The target is a bacterial DUF951 domain-containing protein, with this sequence: MPVPFEVGDIVRLKKQHPCGSQEWEVLRIGADFRLKCLGCGHQVMMARKLVEKNTRGIRKQSDE

The starting design is an antibody Fv, made of a heavy (VH) and a light (VL) variable domain: VH: EVKLEESGGGLVQPGGSMKLSCVASRFPITDMDINWVRQSPEKGLEWVAQIKPKRDNYATHYAESVKGRFTISRDDSKSSVYLQMNNLRAEDTGIYYCTGTNFINWGQGTLVTVSA VL: DIVMTQAAPSVPVTPGESVSISCRSSKSVRKPKGWNQLYWFLQRPGQSPQLLIYRGSLRLSGVPDRFSGSGSGTAFTLRISRVEAEDVGVYYCMQALEYPYTFGAGTKLELK

Here is the predicted structure of the unmutated complex.
């Protein structure tokens, strides 16, 4: 079953980043994700499986 | 959690110059956008300038009202951002805040008064 | 420049009531990729502005769930359910679609 991640999604990860934020913008999707911390702008590459395992919430653009 | 602190405000005559500092602690600013926002009774909140991190080539942006007079800069090794203000005018009077990525973190502000 | 209009300069409220604060923009603040570049701030007396809502509707972590943002394009609403005394202050909207970023004039929430 595919995980419904999209570029532009805001994911909340299990661990808080040292800057104080838990939320990351998805910049790129693939075998690795590029994520940008909303609090400090730090970018990481994270394997898809780790993103899927560590994501505690996803906020999507409203389609209303 | 990153903490921002502004300093360098005070009283200055029209046409004068002043340099504001924004010092970050508890987390480095290396990847952060830093913005200056000022507040006055007459104009409310007004975005002034932004400097982007090294990843974005330290790009800078300015409000038209300050372009050519103000210069934003950063020194990541000192966790600091600066606003050099030249040819100050009465309408530049206000409280100047520095604020970080996505406007999440704000300093306490520093007062700039431009008066004869 | 994008002009941000908050038509009401103040809104009186009784604790426990729900209120709405409106913000309009002179052009759409929605990116082509579909996210509104619209922020809501609270400034309590004597304090710096504090972010509540980003992208028009996304509540910042730690902000009480009685705050919610809605709207799209050019018209946005901040709703505060069951207003509490600490909600007193001035509420500002801001767009960050285009430079210069621009704020509304603010709406002051006052207890009756």
């Amino acid at each position: 079953m595919p995980v419904p991640f999209e570029v532009g999604d805001i994911v909340r990860l299990k661990k808080q980043h040292p800057c104080g934020s838990q939320e990351w913008e998805v910049l790129r999707i693939g075998a690795d994700f590029r994520l940008k911390c909303l609090g400090c702008g730090h970018q990481v590459m994270m394997a898809r499986k780790l993103v899927e395992k560590n994501t505690r919430g996803i906020r999507k653009q409203s389609d209303e | 959690e990153v903490k921002l602190e502004e300093s360098g405000g005070g009283l200055v005559q029209p046409g004068g110059s002043m340099k504001l500092s924004c010092v970050a602690s508890r987390f480095p600013i290396t990847d952060m956008d830093i913005n200056w926002v000022r507040q006055s009774p007459e104009k409310g909140l007004e975005w002034v300038a932004q400097i982007k991190p090294k990843r974005d080539n330290y790009a800078t942006h300015y409000a038209e009202s300050v372009k050519g007079r103000f210069t934003i800069s950063r020194d990541d090794s000192k966790s600091s951002v600066y606003l050099q203000m030249n040819n100050l005018r009465a309408e530049d009077t206000g409280i100047y805040y520095c604020t970080g990525t996505n406007f999440i973190n704000w300093g306490q502000g520093t007062l700039v008064t431009v008066s004869a | 420049d994008i002009v941000m209009t908050q038509a009401a300069p103040s809104v009186p409220v009784t604790p426990g009531e729900s209120v709405s604060i409106s913000c309009r923009s002179s052009k759409s603040v929605r990116k082509p990729k579909g996210w509104n570049q619209l922020y809501w701030f609270l400034q309590r007396p004597g304090q710096s502005p504090q972010l509540l809502i980003y992208r028009g509707s996304l509540r910042l972590s730690g902000v009480p769930d009685r705050f919610s943002g809605s709207g799209s394009g050019t018209a946005f609403t901040l709703r505060i359910s069951r207003v509490e005394a600490e909600d007193v202050g001035v509420y500002y909207c801001m767009q960050a679609l285009e430079y210069p970023y621009t704020f509304g004039a603010g709406t002051k929430l006052e207890l009756k």

Residues are numbered sequentially along each chain, and those without a VH or VL label belong to the target. All structures and binding effects described here are computed predictions, and none has been measured.

The site spans loops and neighbouring strands of the target. VH faces the loop residues His17, Pro18 and Cys19 and the stretch from Leu38 to Gln43. VL faces Gly8, Glu23, Glu25, Leu38 and the segment from Arg59 to Gln61. Each candidate is compared with the parent sequence, meaning the best design so far.

VL Leu60, in CDR-L2, has no steady contact with the target. What does VL p.Leu60Asn do? Predicted affinity stays about the same, and the parent sequence is kept. The asparagine finds no lasting partner either, which probably explains why trading a hydrophobic side chain for a polar one matters so little.

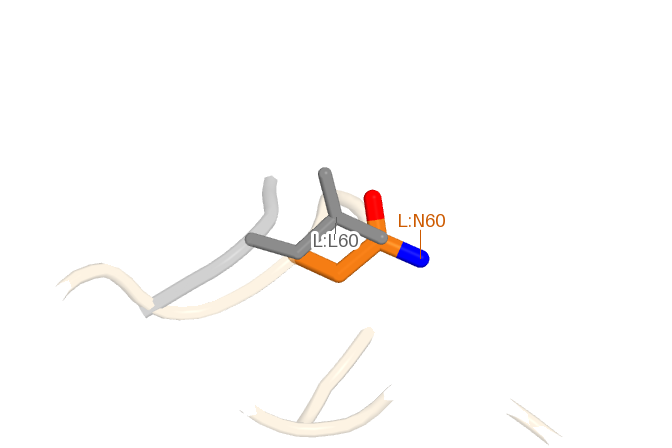
VL p.Leu60Asn, with no target residue near enough to draw; close-ups show old side chains in gray, new ones in orange and target residues in blue. Dashes in these pictures mark polar contacts in a single prediction; the text follows the consensus of the predictions, so the two can differ.

Nearby, VL Leu58 rests against Arg59. How does a candidate fare with VL p.Leu58Ile and, at the contact-free position, VL p.Leu60Gln? Predicted affinity is essentially unchanged, so neither mutation is retained. VL Ile58 touches Ile10 as well as Arg59, VL Arg55 also reaches Ile10, and VL Gln60 stays free. However, hydrogen bonds from VL Tyr54 to Glu23 and from the VL Arg59 backbone to the target's Arg59 disappear. The gains and losses may cancel.

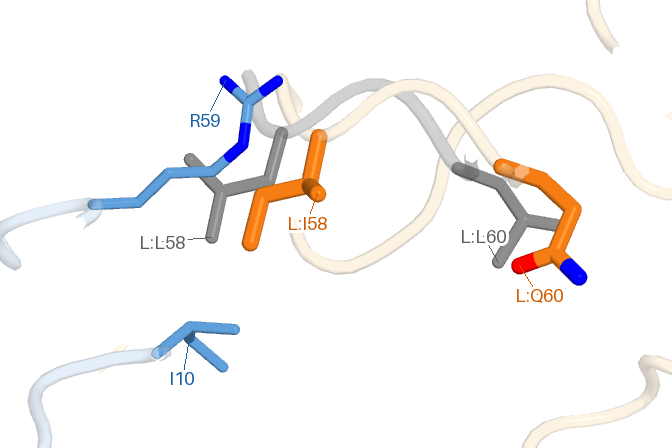
VL p.Leu58Ile and VL p.Leu60Gln, shown with Ile10 and Arg59.

In CDR-H1, VH Phe27 lies against His17, Pro18, Cys19 and Cys40. What follows from enlarging its ring with VH p.Phe27Trp, together with VL p.Leu60Gln? Again predicted affinity holds level, and the parent sequence stands. The tryptophan covers the same residues, while VL Gln60 only grazes Arg59. This patch seems to accept a larger aromatic group without rewarding it.

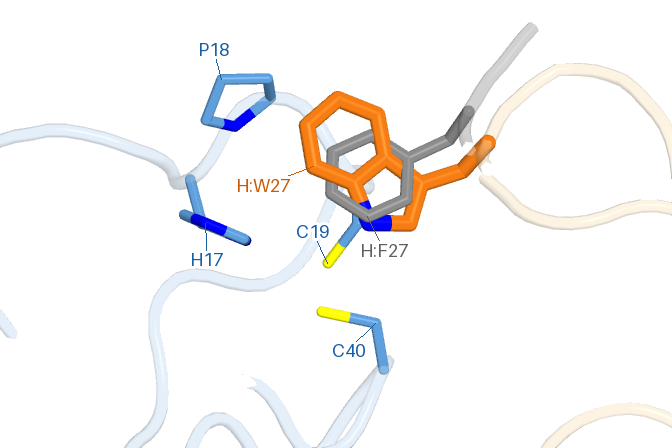
VH p.Phe27Trp, shown with His17, Pro18, Cys19 and Cys40.

VH Ile104, in CDR-H3, only brushes Leu38 and Gly39. What happens when VH p.Ile104Tyr is combined with VL p.Leu58Gln, which replaces the leucine on Arg59? Predicted affinity falls, and both mutations are dropped. Yet the tyrosine packs against Ser21, Leu38 and Gly39 and hydrogen-bonds to Glu23. VL Gln58 still meets Arg59, and VL Arg55 gains Ile10. These contacts do not explain the decline, and neither mutation can be singled out.

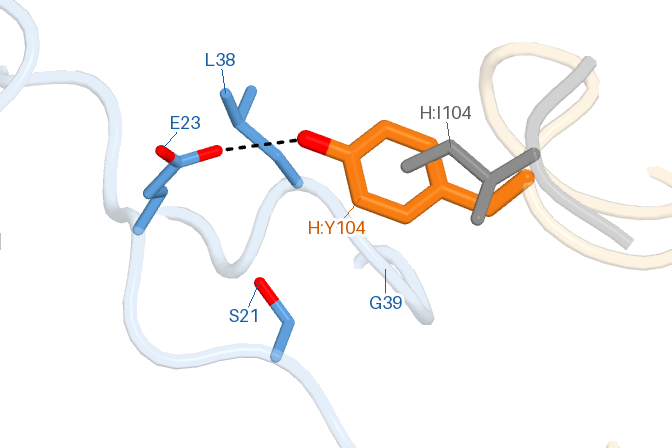
VH p.Ile104Tyr, shown with Ser21, Glu23, Leu38 and Gly39.

The framework residue VL Tyr54 hydrogen-bonds to Glu23 and packs against Leu38, while VL Arg55, in CDR-L2, forms a salt bridge with Glu25. Where do VL p.Tyr54Leu and VL p.Arg55Lys lead? Predicted affinity rises, and this candidate becomes the parent sequence. VL Leu54 hardly reaches Leu38, and VL Lys55 leans on Ile10 with no salt bridge. Around them, VL Leu58 gains Ile10, VL Ser61 hydrogen-bonds to Glu23, and VL Ser57 replaces VL Arg59 in making a backbone hydrogen bond to the target's Arg59. The smaller side chains may let CDR-L2 settle more snugly, though the credit belongs to the pair.

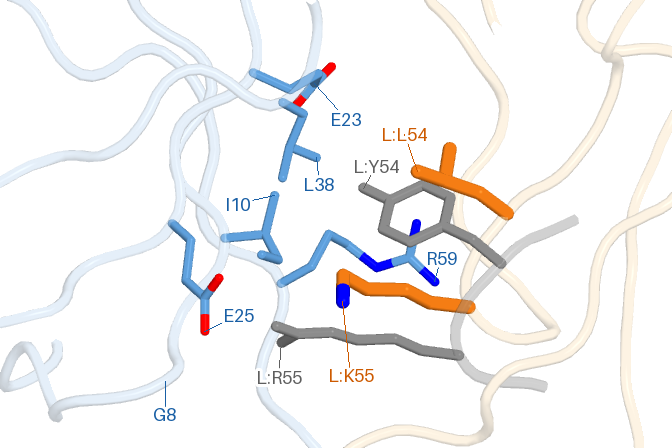
VL p.Tyr54Leu and VL p.Arg55Lys, shown with Gly8, Ile10, Glu23, Glu25, Leu38 and Arg59.

In this parent sequence, VL Arg30 of CDR-L1 hydrogen-bonds to the Ser62 backbone and forms a salt bridge with Glu64. What comes of VL p.Arg30Ile alongside VH p.Phe27Met, which replaces the ring on the His17 loop? The result is a fall in predicted affinity, so the candidate is set aside. VL Ile30 cannot make those polar interactions and merely skims Ser62. The methionine keeps Cys19 and Cys40 but misses His17 and Pro18, and VL Ser61 loses its bond to Glu23. Either mutation could be responsible.

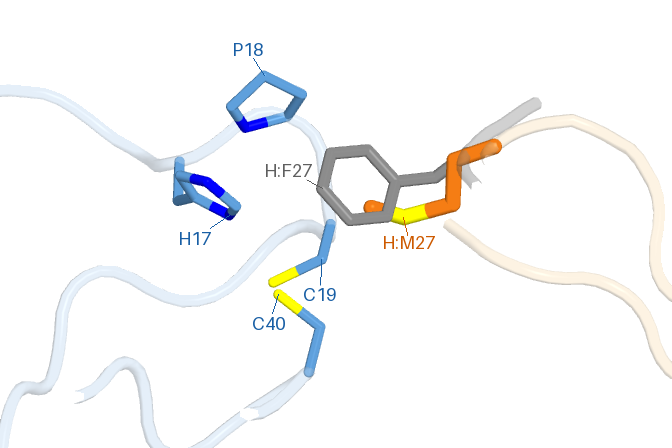
VH p.Phe27Met, shown with His17, Pro18, Cys19 and Cys40.

VL Asn36, also in CDR-L1, has no consistent partner on the target. Does VL p.Asn36His change anything? Predicted affinity remains about where it was, and the mutation is not kept. The histidine does hydrogen-bond to Glu64, but that residue ends the target chain and is probably mobile and well hydrated, so the bond may be worth little.

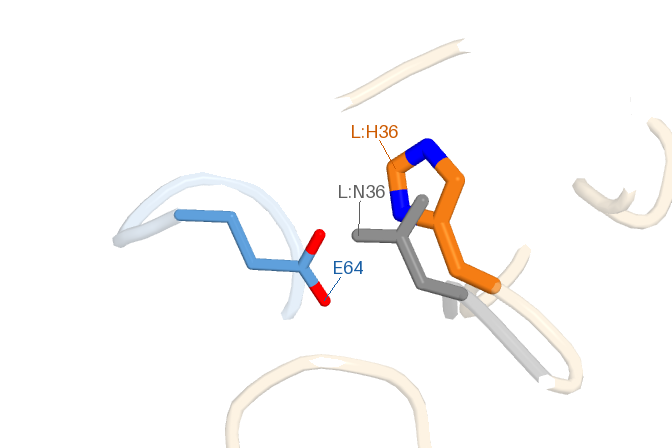
VL p.Asn36His, shown with Glu64.

VL Ser57 bonds through its backbone to Arg59, and VH Phe27 still covers His17, Pro18 and the two cysteines. How do VL p.Ser57Ile and VH p.Phe27Leu perform together? Predicted affinity falls, leaving the parent sequence in place. The leucine reaches only Pro18 and Cys19, and the isoleucine makes just a glancing contact with Arg59. VH Ile104 picks up Gly39, but VH Thr101 loses it, VL Lys55 leaves Ile10, and the backbone hydrogen bond between VH Met32 and Cys40 breaks. Both domains appear less well seated, and the blame cannot be divided.

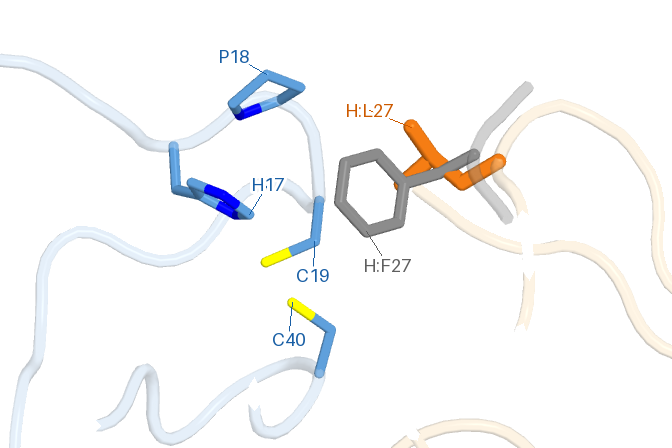
VH p.Phe27Leu, shown with His17, Pro18, Cys19 and Cys40.

What does VH p.Phe27Met do alone, with only that ring over His17, Pro18, Cys19 and Cys40 replaced? It lowers predicted affinity and is discarded. The methionine again touches only the cysteines, and hydrogen bonds vanish between VH Met32 and Cys40, VL Ser57 and Arg59, and VL Ser61 and Glu23. Hydrophobicity is apparently not enough here. A broad, rigid ring can cover histidine and proline as a flexible chain cannot, and may steady the whole Fv.

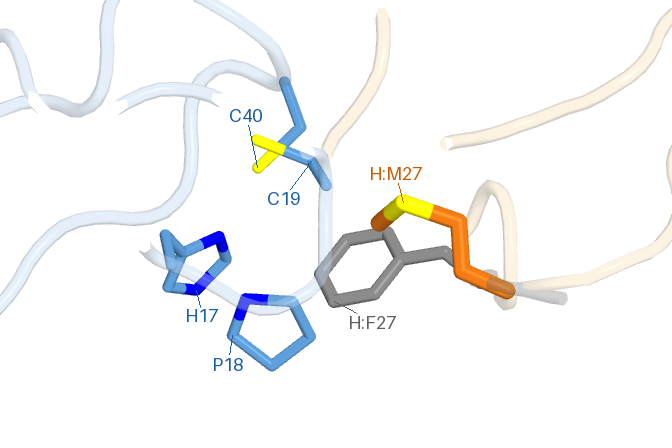
VH p.Phe27Met as a single mutation, shown with His17, Pro18, Cys19 and Cys40.

VL Trp35, in CDR-L1, hydrogen-bonds to the Gly8 backbone and packs against Ile10, Arg59, Lys60 and Gln61. What if VL p.Trp35Tyr is paired with VH p.Phe27Asp, at the ring on the His17 loop? Predicted affinity falls sharply, and the candidate is rejected. No reliable bound arrangement emerges, so new contacts cannot be described. Aspartate puts a charge on a largely nonpolar patch and tyrosine offers less surface than tryptophan, but their separate effects are unknown.

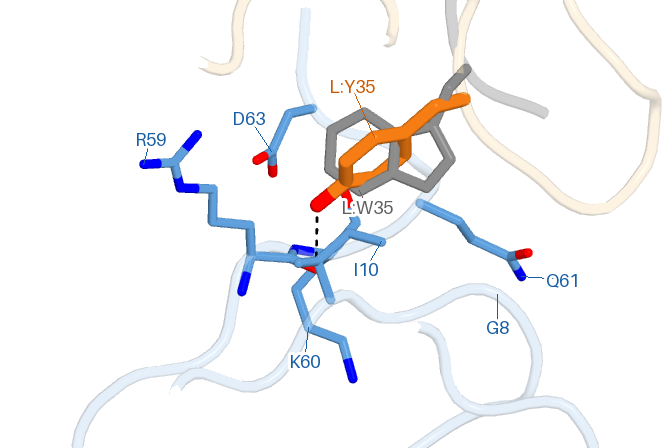
VL p.Trp35Tyr, shown with Gly8, Ile10, Arg59, Lys60, Gln61 and Asp63.

VL Lys55 lies against Ile10. How does the interface respond to VL p.Lys55Phe? Predicted affinity rises, giving a new parent sequence. The phenylalanine touches both Ile10 and Leu38. Elsewhere, VH Glu1 gains contact with Gly20, and VL Arg30 loses its bond to Ser62. A ring probably suits these hydrophobic target side chains better than a charged lysine does, and this single mutation can take the credit.

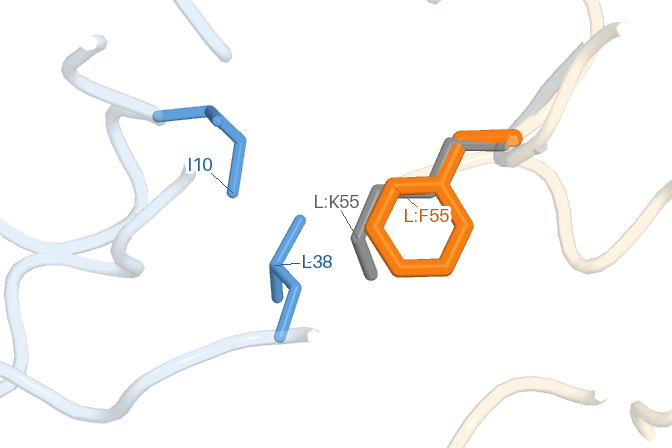
VL p.Lys55Phe, shown with Ile10 and Leu38.

VL Arg30 now packs against Glu64 and hydrogen-bonds to its backbone, while VL Asn36 just brushes that residue. What is the effect of VL p.Arg30Lys with VL p.Asn36His? Predicted affinity rises, and both mutations enter the parent sequence. The lysine stays against Glu64 without the backbone bond, and the histidine hydrogen-bonds to Glu64. VL Trp35 also gains Asp9, and VL Ser61 gains Gln22. The histidine alone made no clear difference in an earlier background, so the benefit may come from the lysine, the combination or the changed surroundings.

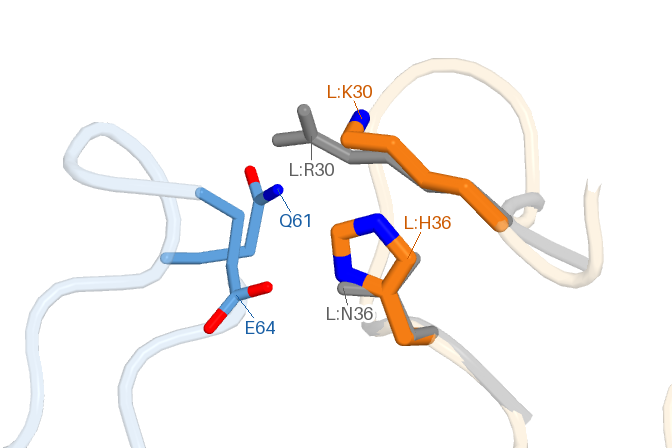
VL p.Arg30Lys and VL p.Asn36His, shown with Gln61 and Glu64.

In CDR-H3, VH Asn102 hydrogen-bonds to the Leu38 backbone. What does VH p.Asn102Gly bring? Predicted affinity falls, so the asparagine stays. Glycine has no side chain to make the bond and scarcely contacts Leu38. The lost bond is the likely cause, perhaps with added loop flexibility.

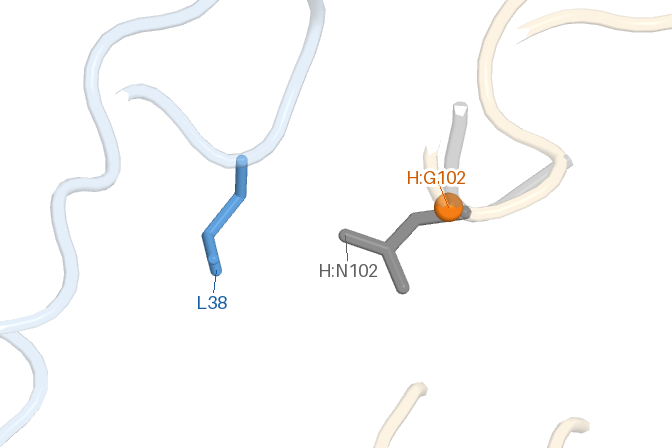
VH p.Asn102Gly, shown with Leu38.

VL Gly34, in CDR-L1, makes a backbone hydrogen bond to Gln61. How does VL p.Gly34Leu fare with VH p.Asn102Phe, which replaces the partner of the Leu38 backbone? There is a large fall in predicted affinity, and neither is kept. The phenylalanine packs against Lys36 and Leu38, the leucine lightly touches Glu25 and Gln61, and both original hydrogen bonds are gone. VL Trp35 gains packing on Gly8, but VH Glu1 leaves Gly20, and the backbone bonds from VH Glu1 to Pro18 and VH Val2 to Cys19 break. Added bulk at either position may shift the Fv.

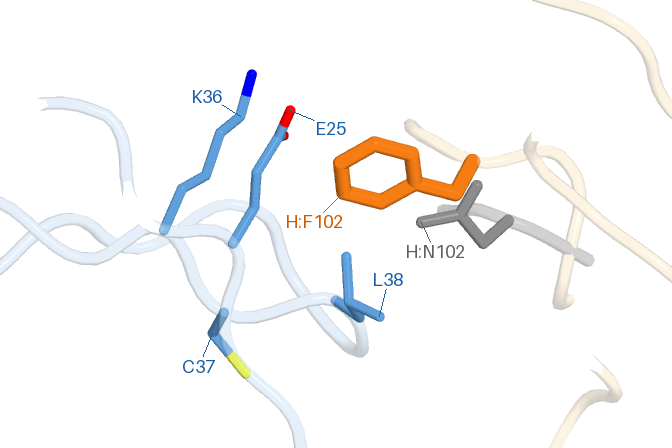
VH p.Asn102Phe, shown with Glu25, Lys36, Cys37 and Leu38.

VL Leu58 sits on Ile10 and Arg59, and VH Phe27 holds its usual patch. What results from VL p.Leu58Pro with VH p.Phe27Trp? Predicted affinity falls, and the parent sequence is retained. The tryptophan preserves the ring's contacts and VL His36 gains packing on Glu64, but the proline misses Ile10 and VL Ser57 loses its backbone bond to Arg59. Since tryptophan was tolerated earlier, proline's constraint on CDR-L2 is the likelier cause, although it is not tested alone.

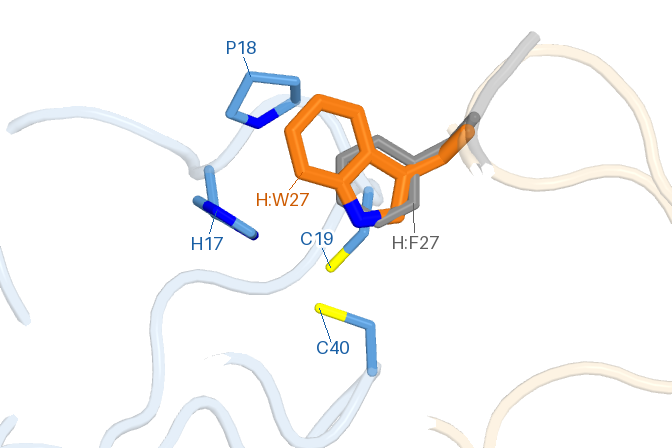
VH p.Phe27Trp, shown with His17, Pro18, Cys19 and Cys40.

VL Trp35 now bonds to the Gly8 backbone and touches Asp9, Ile10, Arg59, Lys60, Gln61 and Glu64. What does VL p.Trp35Glu do among these neighbours? Predicted affinity falls steeply, and the mutation is rejected. The glutamate forms a salt bridge with Arg59 but gives up the other partners. VL Phe55 gains a backbone bond to Arg59 as VL Ser57 loses its own, while VL His36 releases Glu64 and VL Leu58 leaves Ile10. A charge pair seems a poor substitute for the broad indole ring.

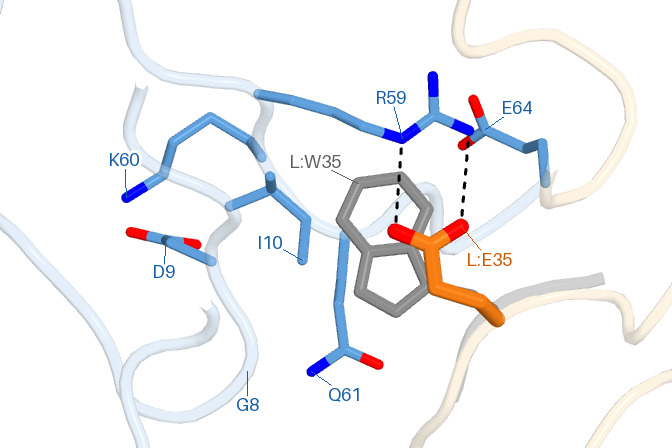
VL p.Trp35Glu, shown with Gly8, Asp9, Ile10, Arg59, Lys60, Gln61 and Glu64.

The best design overall keeps the starting VH and carries VL p.Arg30Lys, p.Asn36His, p.Tyr54Leu and p.Arg55Phe, the last reached by way of lysine. Its predicted affinity is far higher than that of the start, and its modelled interface is moderately confident.

Its sequence is: VH: EVKLEESGGGLVQPGGSMKLSCVASRFPITDMDINWVRQSPEKGLEWVAQIKPKRDNYATHYAESVKGRFTISRDDSKSSVYLQMNNLRAEDTGIYYCTGTNFINWGQGTLVTVSA VL: DIVMTQAAPSVPVTPGESVSISCRSSKSVKKPKGWHQLYWFLQRPGQSPQLLILFGSLRLSGVPDRFSGSGSGTAFTLRISRVEAEDVGVYYCMQALEYPYTFGAGTKLELK

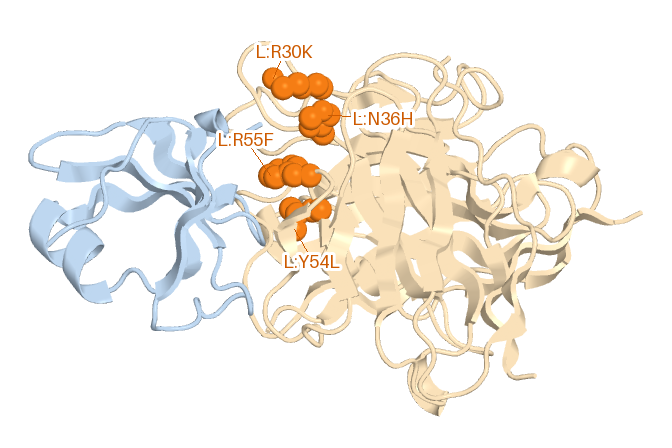
The whole final complex, with the target in pale blue, the binder in pale orange and side chains that differ from the start as orange spheres.

For this target, the predictions favor an aromatic ring at VH 27 over His17, Pro18, Cys19 and Cys40, and tryptophan at VL 35 between Gly8 to Ile10 and Arg59 to Gln61. They prefer phenylalanine to lysine at VL 55, near Ile10 and Leu38, and support asparagine at VH 102 for its bond to the Leu38 backbone. With less certainty, because these positions change only in pairs, they favor leucine at VL 54, lysine at VL 30 with histidine at VL 36 beside Glu64, and leucine or isoleucine at VL 58. Glycine at VL 34 and serine at VL 57, whose backbones bond to the target, look worth keeping, while VL 60 appears tolerant.

The predictions argue against nonaromatic residues at VH 27, glutamate at VL 35 and loss of the polar side chain at VH 102, and probably against proline at VL 58. A new hydrogen bond or salt bridge does not by itself promise higher predicted affinity, especially when it costs broad packing.